The target is the thiamine biosynthesis protein ThiS from Aquabacterium, and the binder is an antibody Fv with one heavy and one light chain.

Target sequence: MPASAGGRHPFTRQDHVMSHSDELTIHTDRGPLTLRAGSTLADAVDLVLAGTDRDPASVATAVNGGFVPRDARARHVLADGDAVLCFSPITGG
Starting binder: VH: EVQLQQSGAELVKPGASVKLSCKASGYTSTDYTLYWVKQRPGQGPEWIGEIDLEDGETKFNEKFKSKATLTVDKSSSTAYIQLSSLTSEDSAVYYCSSGNDRLRYAFDFYYWGQGTTLTVSS VL: DVVMTQTPKFLLVSAGDRVTITCKASQSIYKNLAWYQQKPGQSPKLLIYYDSDRATGVPDRFTGSGYGTDFTFTISAVQAEDLAVYFCQQYRKRPFTFGGGTKLEIK

The two are predicted to dock like this:
């Protein structure tokens, strides 16, 4: 998603603008995430979980409402606009 | 363009405290995180902790939790690290670092200040 | 804490040589690894994040690869301006941790 004024909020890439054709945006519970074209669901999970104590094996995932098992994540290539949900199979933990 | 400007070098005595600053400019808001890193000569950097410039929330490396206090002055976009009970082990260059908006979830150590050299000497 | 073991500690090479630096993590960090260049007297400069993605303006001769615990950073043809210390850093799990560094000199 572009930033509100002059592009990005804040605009930070030393005046270089990333090519739109090289990237895609997915939508997660925590907001949009920009990925390189060709990124997989496994990549998205890694990036969503960066800086956390959570193991990718401990979350379940769905893309556009369809469950994707853990062993298929690396083969599931994402498209621009995909809705990606990461959720705990055991809530409360 | 984003810039992180750090305060000047400090020479202090053991047992004292010191407060170092990092002023962020070129951002249009304060809803990002500022990170503090310690680097002693010939050693790899160590992450000290981080502070959210908007709400002042902090997270620390447990190693530094009793050594460092992080604060922010939102009106000036300036973050501070206060180091207490200084010893020679605290002599290092201290850096601040921040991310950019595009990588907010993925990676946050994109911009770096010039560093502040702290020397603790009796 | 995730321990990052970086090798080698020191490289002396000729201009045009290929350089390979490795980092090994004590537990899987998936692809959440960054590489930095630190020239003498300067702050770290980000080169690569998410294992292989170049930061803006970083030349193509700098590449990264890896997954899990084993990561490789390569300079395909070293230039004199590449004299620096290089660090890896994991950002999977707090505390975020860095490798010990590799000092690169060009003869």
């Amino acid at each position: 998603m572009p930033a509100s004024a002059g592009g990005r909020h804040p605009f930070t890439r030393q005046d270089h603008v990333m090519s739109h054709s090289d990237e895609l945006t997915i939508h997660t519970d925590r907001g949009p995430l920009t990925l390189r074209a060709g990124s997989t669901l496994a990549d998205a999970v890694d990036l969503v979980l960066a800086g956390t104590d959570r193991d990718p094996a401990s979350v379940a995932t769905a893309v556009n409402g369809g469950f994707v098992p853990r062993d298929a994540r690396a083969r599931h290539v994402l498209a621009d606009g995909d809705a990606v949900l990461c959720f705990s199979p055991i809530t409360g933990g | 363009e984003v810039q992180l400007q750090q305060s000047g070098a400090e020479l202090v005595k053991p047992g004292a405290s010191v407060k170092l600053s990092c002023k962020a400019s070129g951002y249009t808001s304060t809803d990002y995180t500022l990170y503090w890193v310690k680097q002693r000569p010939g050693q790899g950097p160590e992450w000290i902790g981080e502070i959210d410039l908007e709400d002042g929330e902090t997270k620390f490396n447990e190693k530094f939790k009793s050594k460092a206090t992080l604060t922010v002055d939102k009106s000036s976009s300036t973050a501070y690290i206060q180091l207490s009970s200084l010893t020679s082990e605290d002599s290092a260059v201290y850096y601040c670092s921040s991310g950019n908006d595009r990588l907010r979830y993925a990676f946050d150590f994109y911009y770096w200040g010039q560093g502040t050299t702290l020397t603790v000497s009796s | 804490d995730v321990v990052m073991t970086q090798t080698p500690k020191f490289l002396l090479v000729s201009a045009g040589d290929r350089v390979t630096i490795t980092c090994k993590a004590s537990q899987s960090i998936y692809k959440n690894l960054a590489w930095y260049q630190q020239k003498p007297g300067q702050s770290p400069k980000l080169l690569i994040y998410y294992d292989s993605d170049r930061a803006t303006g970083v030349p193509d001769r700098f590449t990264g690869s890896g997954y899990g615990t084993d990561f490789t950073f390569t300079i395909s043809a070293v230039q004199a301006e590449d004299l620096a210390v290089y660090f890896c850093q994991q950002y999977r799990k707090r505390p975020f941790t860095f490798g010990g560094g590799t000092k690169l000199e060009i003869k």

The structures and binding effects described here are all computed predictions; none has been measured.

### Step 1: heavy Y111->L, light Y50->R

Numbering runs sequentially along each chain. Heavy Y111, in CDR-H3, has no steady contact with the target. Light Y50, in CDR-L2, hydrogen-bonds to target D43 and D46 and packs against both and L47. The double swap yields a binder predicted to grip the target less firmly than the starting design, which stays the working design. The model finds no placement it trusts, so no new contacts can be read. Arginine lacks tyrosine's aromatic ring, which may matter beside L47.

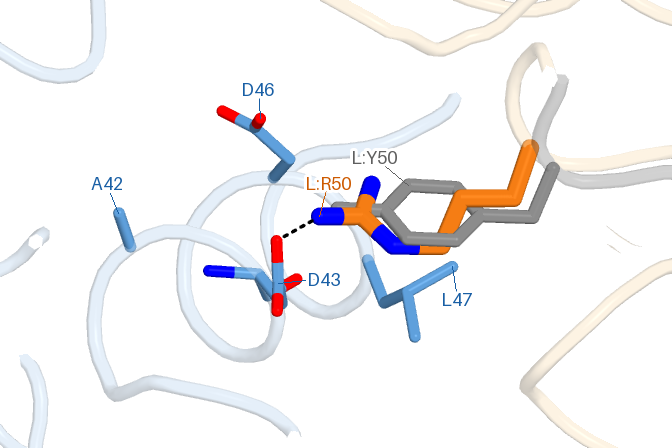
Light Y50->R near target residues A42, D43, D46 and L47, with the old side chain gray, the new one orange and the target blue. Here and below, any dashes link polar atoms that lie close in one sampled model; the text counts only contacts that most of the models share.

### Step 2: heavy Y105->L, light R92->K

Heavy Y105, in CDR-H3, hydrogen-bonds to the backbone of target R30 and packs on G31 and P32. Light R92, in CDR-L3, forms a salt bridge with D46, hydrogen-bonds to the backbone of D46 and R54, and packs on L49 and P56; its own backbone bonds to G51 and T52. If you make both swaps, predicted binding goes up by a large margin, and the pair is carried forward. The pose shifts: L105 packs on R30, G31 and L33, while K92 pairs with D55 and keeps the backbone bond to G51. Leucine probably suits nonpolar L33, and lysine keeps a positive charge for an acidic partner, but the gain can't be divided between them.

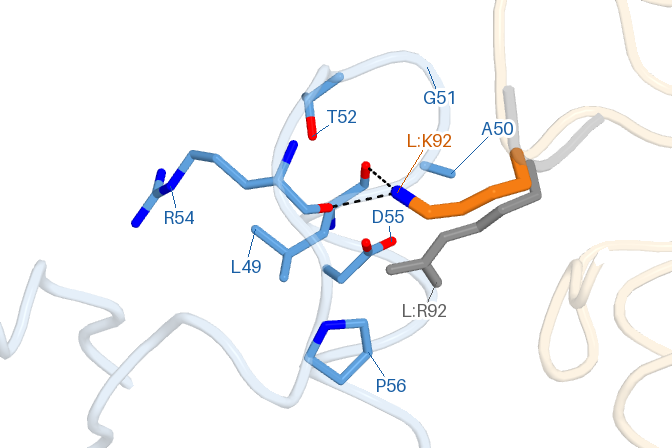
Light R92->K among target residues L49, A50, G51, T52, R54, D55 and P56.

### Step 3: heavy N100->D, heavy A106->K

Both residues are in CDR-H3. N100 has no steady target contact; A106 packs on target L47. With the two swaps in place, the binder is predicted to bind far less readily, and the working design stands. D100 still touches nothing steadily, and K106 loses L47. The pose shifts, costing heavy R102 its salt bridge with E23 and L105 its packing on R30 and G31. Charged lysine is likely a poor match for nonpolar L47.

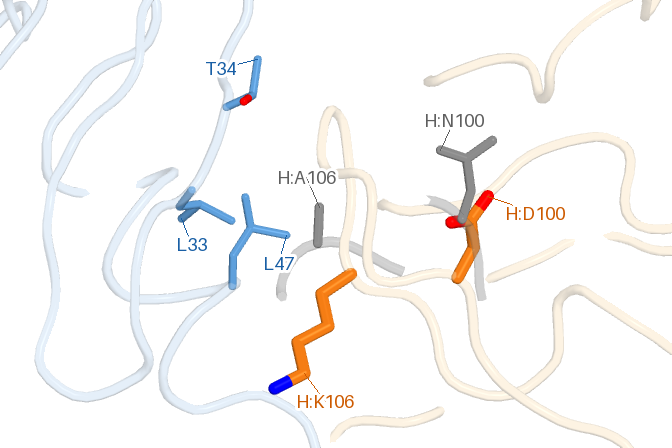
Heavy A106->K and N100->D, with target residues L33, T34 and L47.

### Step 4: light Y50->F, light K92->Y

Y50 still bonds to D43 and D46 and packs against them and L47. K92 holds its salt bridge with D55, and its side chain also bonds to the backbone of L49 and R54. The predicted effect on affinity is strongly detrimental, so both swaps are dropped. No reliable pose emerges. Phenylalanine has no hydroxyl to hydrogen-bond with D43 or D46, and tyrosine has no positive charge for D55; either loss could contribute.

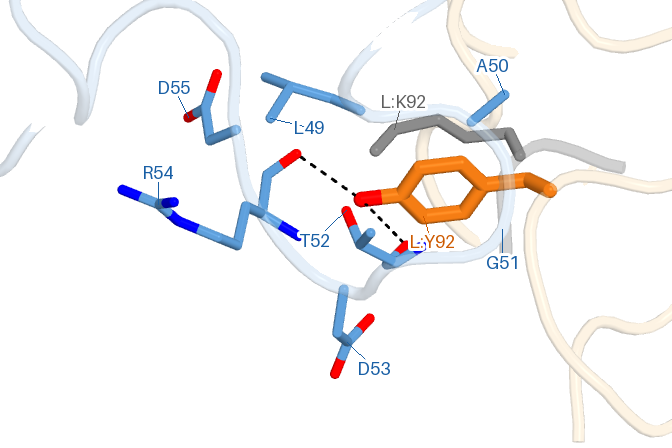
Light K92->Y, with target residues L49, A50, G51, T52, D53, R54 and D55.

### Step 5: heavy R102->S, light K92->E

Heavy R102, in CDR-H3, forms a salt bridge with target E23, and its backbone hydrogen-bonds to T34. K92 again pairs with D55. The model says this double swap greatly weakens the interface, and the working design is unchanged. It offers no dependable placement for either new residue. Glutamate puts a negative charge where lysine met acidic D55, so repulsion is a plausible part of the loss.

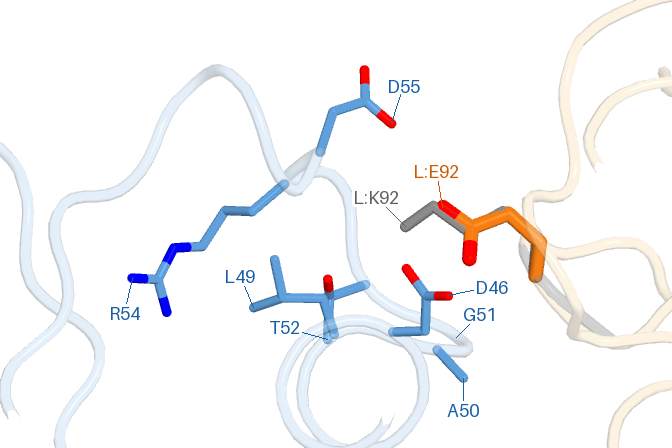
Light K92->E laid onto the earlier design's pose, near target residues D46, L49, A50, G51, T52, R54 and D55.

### Step 6: heavy A106->L, light Y30->S

Heavy A106 packs on target L47. Light Y30, in CDR-L1, packs on D55 and P56. Together the swaps yield a binder predicted to grip the target far less firmly than the working design, which is kept. Again the pose can't be trusted. Serine gives up the aromatic surface that tyrosine lays against P56, while leucine is bulkier than alanine; which matters more is unresolved.

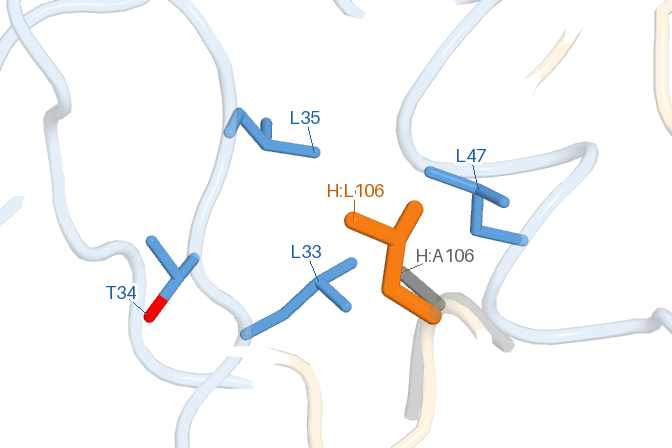
Heavy A106->L, with target residues L33, T34, L35 and L47.

### Step 7: light D53->V, light R94->S

Light D53, in CDR-L2, forms a salt bridge with target R36. Light R94, in CDR-L3, uses its side chain to hydrogen-bond to the backbone of G51. If you make both swaps, predicted binding goes down sharply, and neither is kept. The new contacts are too uncertain to describe. Valine can't offer R36 a charge or a hydrogen bond, and that is a likely contributor.

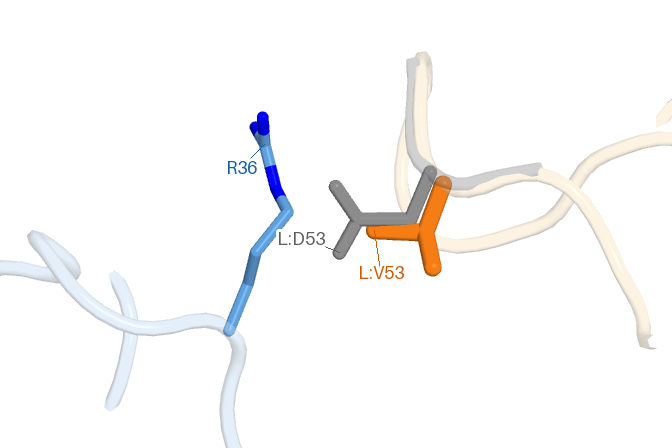
Light D53->V laid onto the earlier design's pose, beside target residue R36.

### Step 8: heavy R102->Y, light R94->Q

R102 has its salt bridge with E23 and its backbone bond to T34; R94 bonds to the backbone of G51. With both residues replaced, the binder is predicted to bind far less readily, so the working design remains. Y102 makes only slight contact with T34, and Q94 only slight contact with G51. The pose shifts, losing heavy A106's packing on L47 and light N32's bond to the backbone of D46, while heavy D31 gains R8. Glutamine is shorter than arginine, which may loosen the hold on G51.

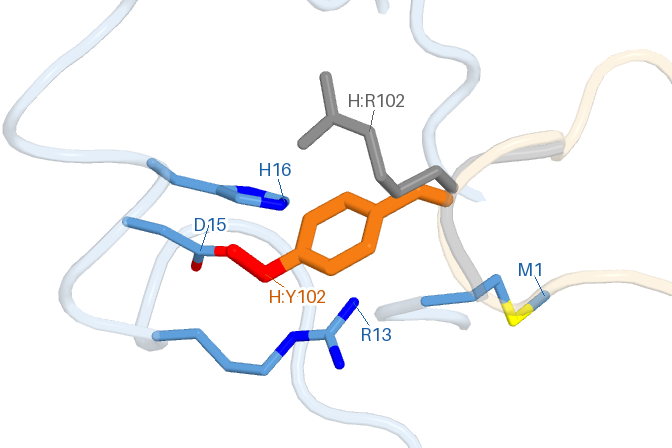
Heavy R102->Y, with the old binder laid onto the new pose, near target residues M1, R13, D15 and H16.

### Step 9: heavy L105->F, light Y91->D

Heavy L105 packs on target R30, G31 and L33. Light Y91, in CDR-L3, packs on A50 and shares a backbone-to-backbone bond with G51. The predicted effect on affinity is heavily detrimental, and the swaps are discarded. F105 now only grazes L47, and D91 only grazes A50 and G51. Heavy F107 gains packing on A50 and G51, without making up the predicted loss. A small charged aspartate probably suits A50 less well than tyrosine does.

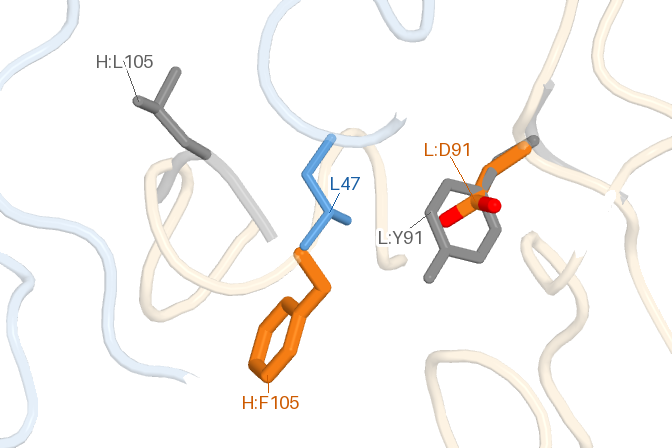
Heavy L105->F and light Y91->D, with the old binder laid onto the new pose, near target residue L47.

### Step 10: heavy R102->K, light N32->V

R102 holds E23 and, through its backbone, T34. Light N32, in CDR-L1, hydrogen-bonds to the backbone of target D46. The model says this pair of swaps greatly strengthens the interface, and it becomes part of the working design. K102 keeps only a light touch on T34, without the salt bridge to E23, and V32 packs on D46. The pose shifts, and light K31 gains a salt bridge with D43. That charge pair may help, but other contacts are lost, including A106 on L47, so the size of the gain is not really explained.

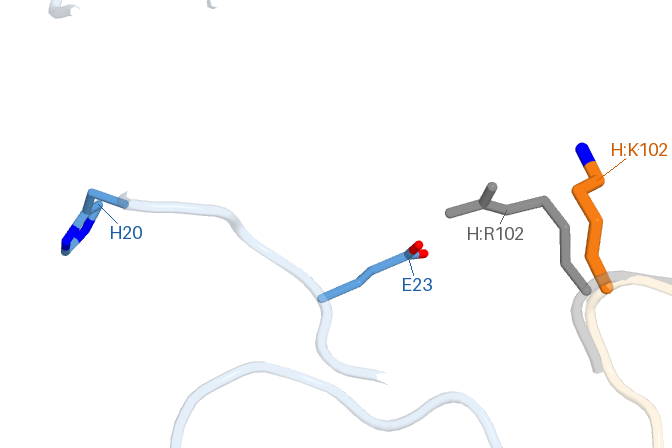
Heavy R102->K, with target residues H20 and E23.

### Step 11: heavy R104->L, light K93->T

Heavy R104, in CDR-H3, lightly touches target P32 and L33; light K93, in CDR-L3, lightly touches G51. The double swap yields a binder predicted to grip the target far less firmly, and the working design is retained. The pose is a different one, with L104 just reaching R30 and T93 making no steady contact. Both swaps remove a positive charge, but the original contacts are too slight to explain so large a loss.

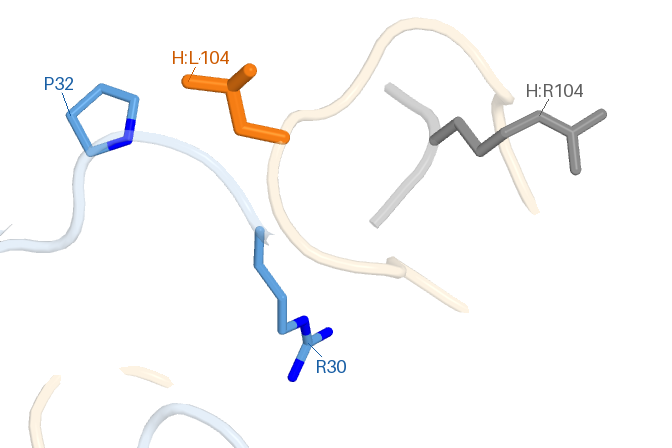
Heavy R104->L, with the old binder laid onto the new pose, near target residues R30 and P32.

### Step 12: light D53->S, light F96->Y

D53 forms its salt bridge with R36, and light F96, in CDR-L3, packs on target G51. If you make both swaps, predicted binding stays about where it was, so the working design is left as it is. S53 hydrogen-bonds to R36, and Y96 still packs on G51. K31 loses its salt bridge with D43, with no clear predicted cost. Serine is polar enough to keep a bond to R36, and tyrosine preserves the aromatic ring.

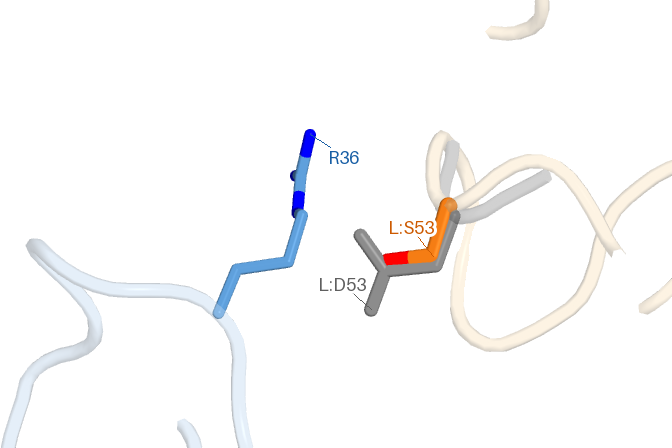
Light D53->S beside target residue R36.

### Step 13: light Y50->T, light F96->L

Y50 bonds to D43 and D46 and packs on them and L47; F96 packs on G51. With these swaps, the binder is predicted to bind far less readily, and they go no further. T50 keeps only L47, and L96 has no steady contact. Light Y67 gains a hydrogen bond to D46, though this doesn't offset the predicted loss. Threonine is much smaller than tyrosine and has no ring, which fits the thinner contact.

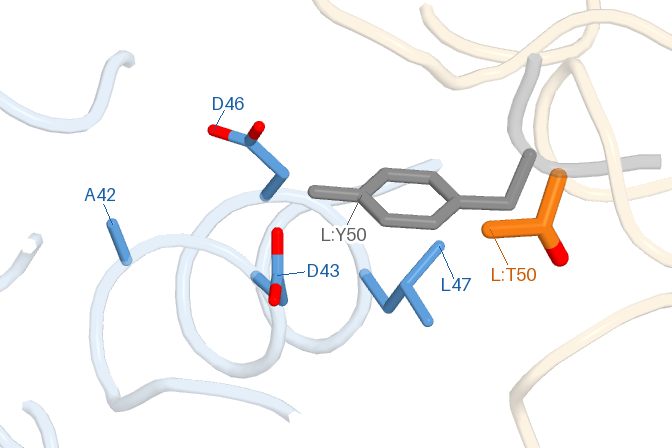
Light Y50->T, with target residues A42, D43, D46 and L47.

### Step 14: light Y50->R, light Y91->N

Y50 has the same contacts as before, and Y91 contributes its backbone-to-backbone bond with G51. The predicted effect on affinity is detrimental, and the working design holds. R50 packs on L47 and bonds to the backbone of T34, but no longer holds D43 or D46. N91 keeps the bond to G51. Arginine's charge could in principle suit those two acids, yet the model shows no such pairing, and the lost tyrosine contacts are the likelier reason.

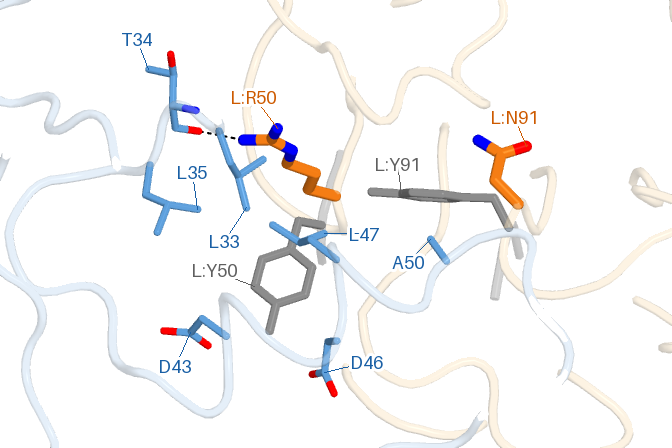
Light Y50->R and Y91->N, with target residues L33, T34, L35, D43, D46, L47 and A50.

### Step 15: heavy R104->V, light D53->N

R104 lightly touches P32 and L33, and D53 pairs with R36. The model says the two swaps weaken the interface, so neither is adopted. V104 has no steady contact, while N53 packs on R36 without a salt bridge. K31 also loses D43. Asparagine is neutral, and here it lacks even the hydrogen bond that serine makes to R36, which may account for part of the drop.

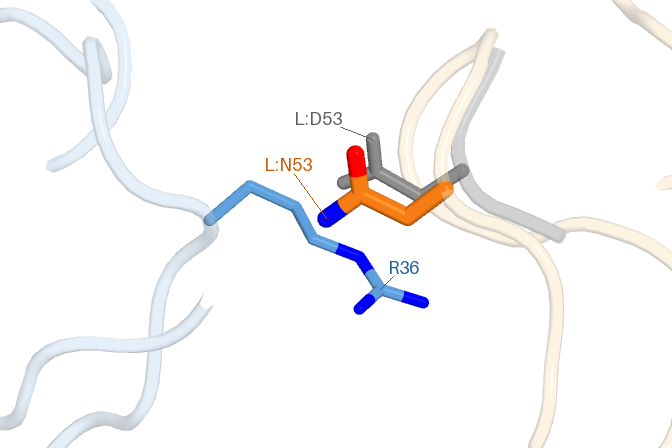
Light D53->N beside target residue R36.

### Step 16: light K31->F, light F96->P

Light K31, in CDR-L1, forms a salt bridge with target D43, and F96 packs on G51. The pair yields a binder predicted to grip the target far less firmly, and it is set aside. The model reaches no pose worth interpreting. Phenylalanine can't pair with D43, but step 12 loses that salt bridge at little predicted cost, so the loss of F96's aromatic ring may matter as much.

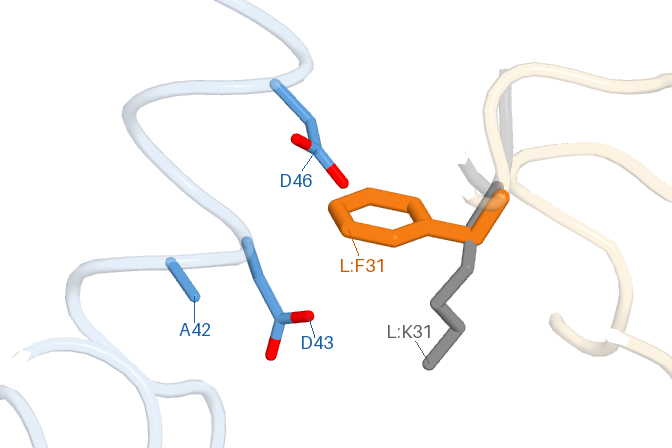
Light K31->F laid onto the earlier design's pose, near target residues A42, D43 and D46.

### Step 17: light Y30->S, light Y91->W

Y30 packs on D46, D55 and P56 and hydrogen-bonds to D55; Y91 keeps its backbone bond with G51. If you make both swaps, predicted binding goes down by a wide margin, and the working design is unchanged. S30 bonds to D46 only, and W91 packs on A50 but loses the bond to G51. The pose shifts, and K92 loses its salt bridge with D55. Serine has no ring to pack on P56, a probable part of the loss.

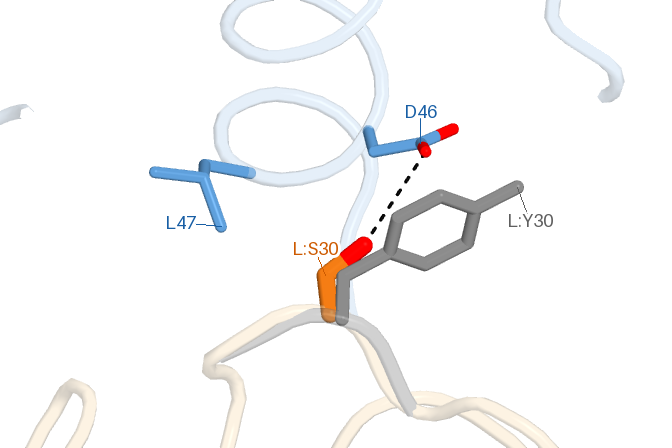
Light Y30->S, with the old binder laid onto the new pose, near target residues D46 and L47.

### The best design and what the target wants

The best predicted design is the one reached at step 10. It differs from the start by heavy R102->K and Y105->L and light N32->V and R92->K.

Final binder: VH: EVQLQQSGAELVKPGASVKLSCKASGYTSTDYTLYWVKQRPGQGPEWIGEIDLEDGETKFNEKFKSKATLTVDKSSSTAYIQLSSLTSEDSAVYYCSSGNDKLRLAFDFYYWGQGTTLTVSS VL: DVVMTQTPKFLLVSAGDRVTITCKASQSIYKVLAWYQQKPGQSPKLLIYYDSDRATGVPDRFTGSGYGTDFTFTISAVQAEDLAVYFCQQYKKRPFTFGGGTKLEIK

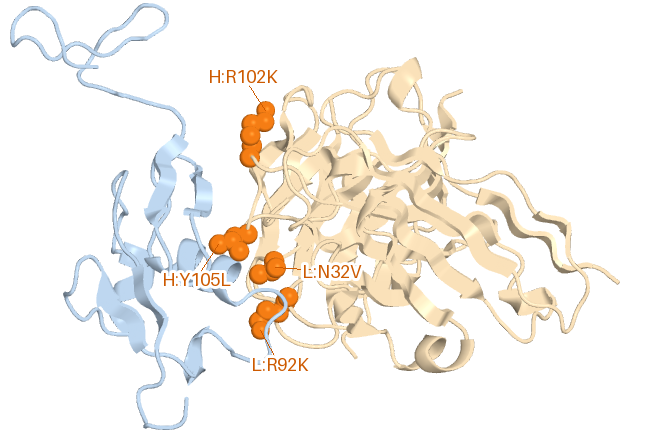
The whole final complex, target pale blue and binder pale orange, with the side chains that differ from the start as orange spheres.

The predictions favor a light chain that meets the target's acidic patch, D43, D46 and D55, with tyrosine and lysine. Position 50 wants tyrosine: phenylalanine, threonine and arginine all appear in weaker predicted binders. Position 30 also seems to want tyrosine, and position 92 a lysine facing D55, not tyrosine or glutamate. Position 53 needs a partner for R36; aspartate or serine serves, while valine and asparagine do worse in their pairs. Position 96 favors an aromatic ring on G51, and arginine at 94 is best left alone.

On the heavy chain, leucine at 105 suits the stretch from R30 to L33, and small alanine at 106 is safer than lysine or leucine. Lysine at 102 belongs to the best design, although its contacts are slight. Arginine at 104 also touches little, yet both replacements coincide with losses.

Every step changes two residues, so these preferences are inferences about pairs, not isolated effects. What to avoid is clearer: negative charge facing D55, and the loss of the tyrosines that line the acidic patch.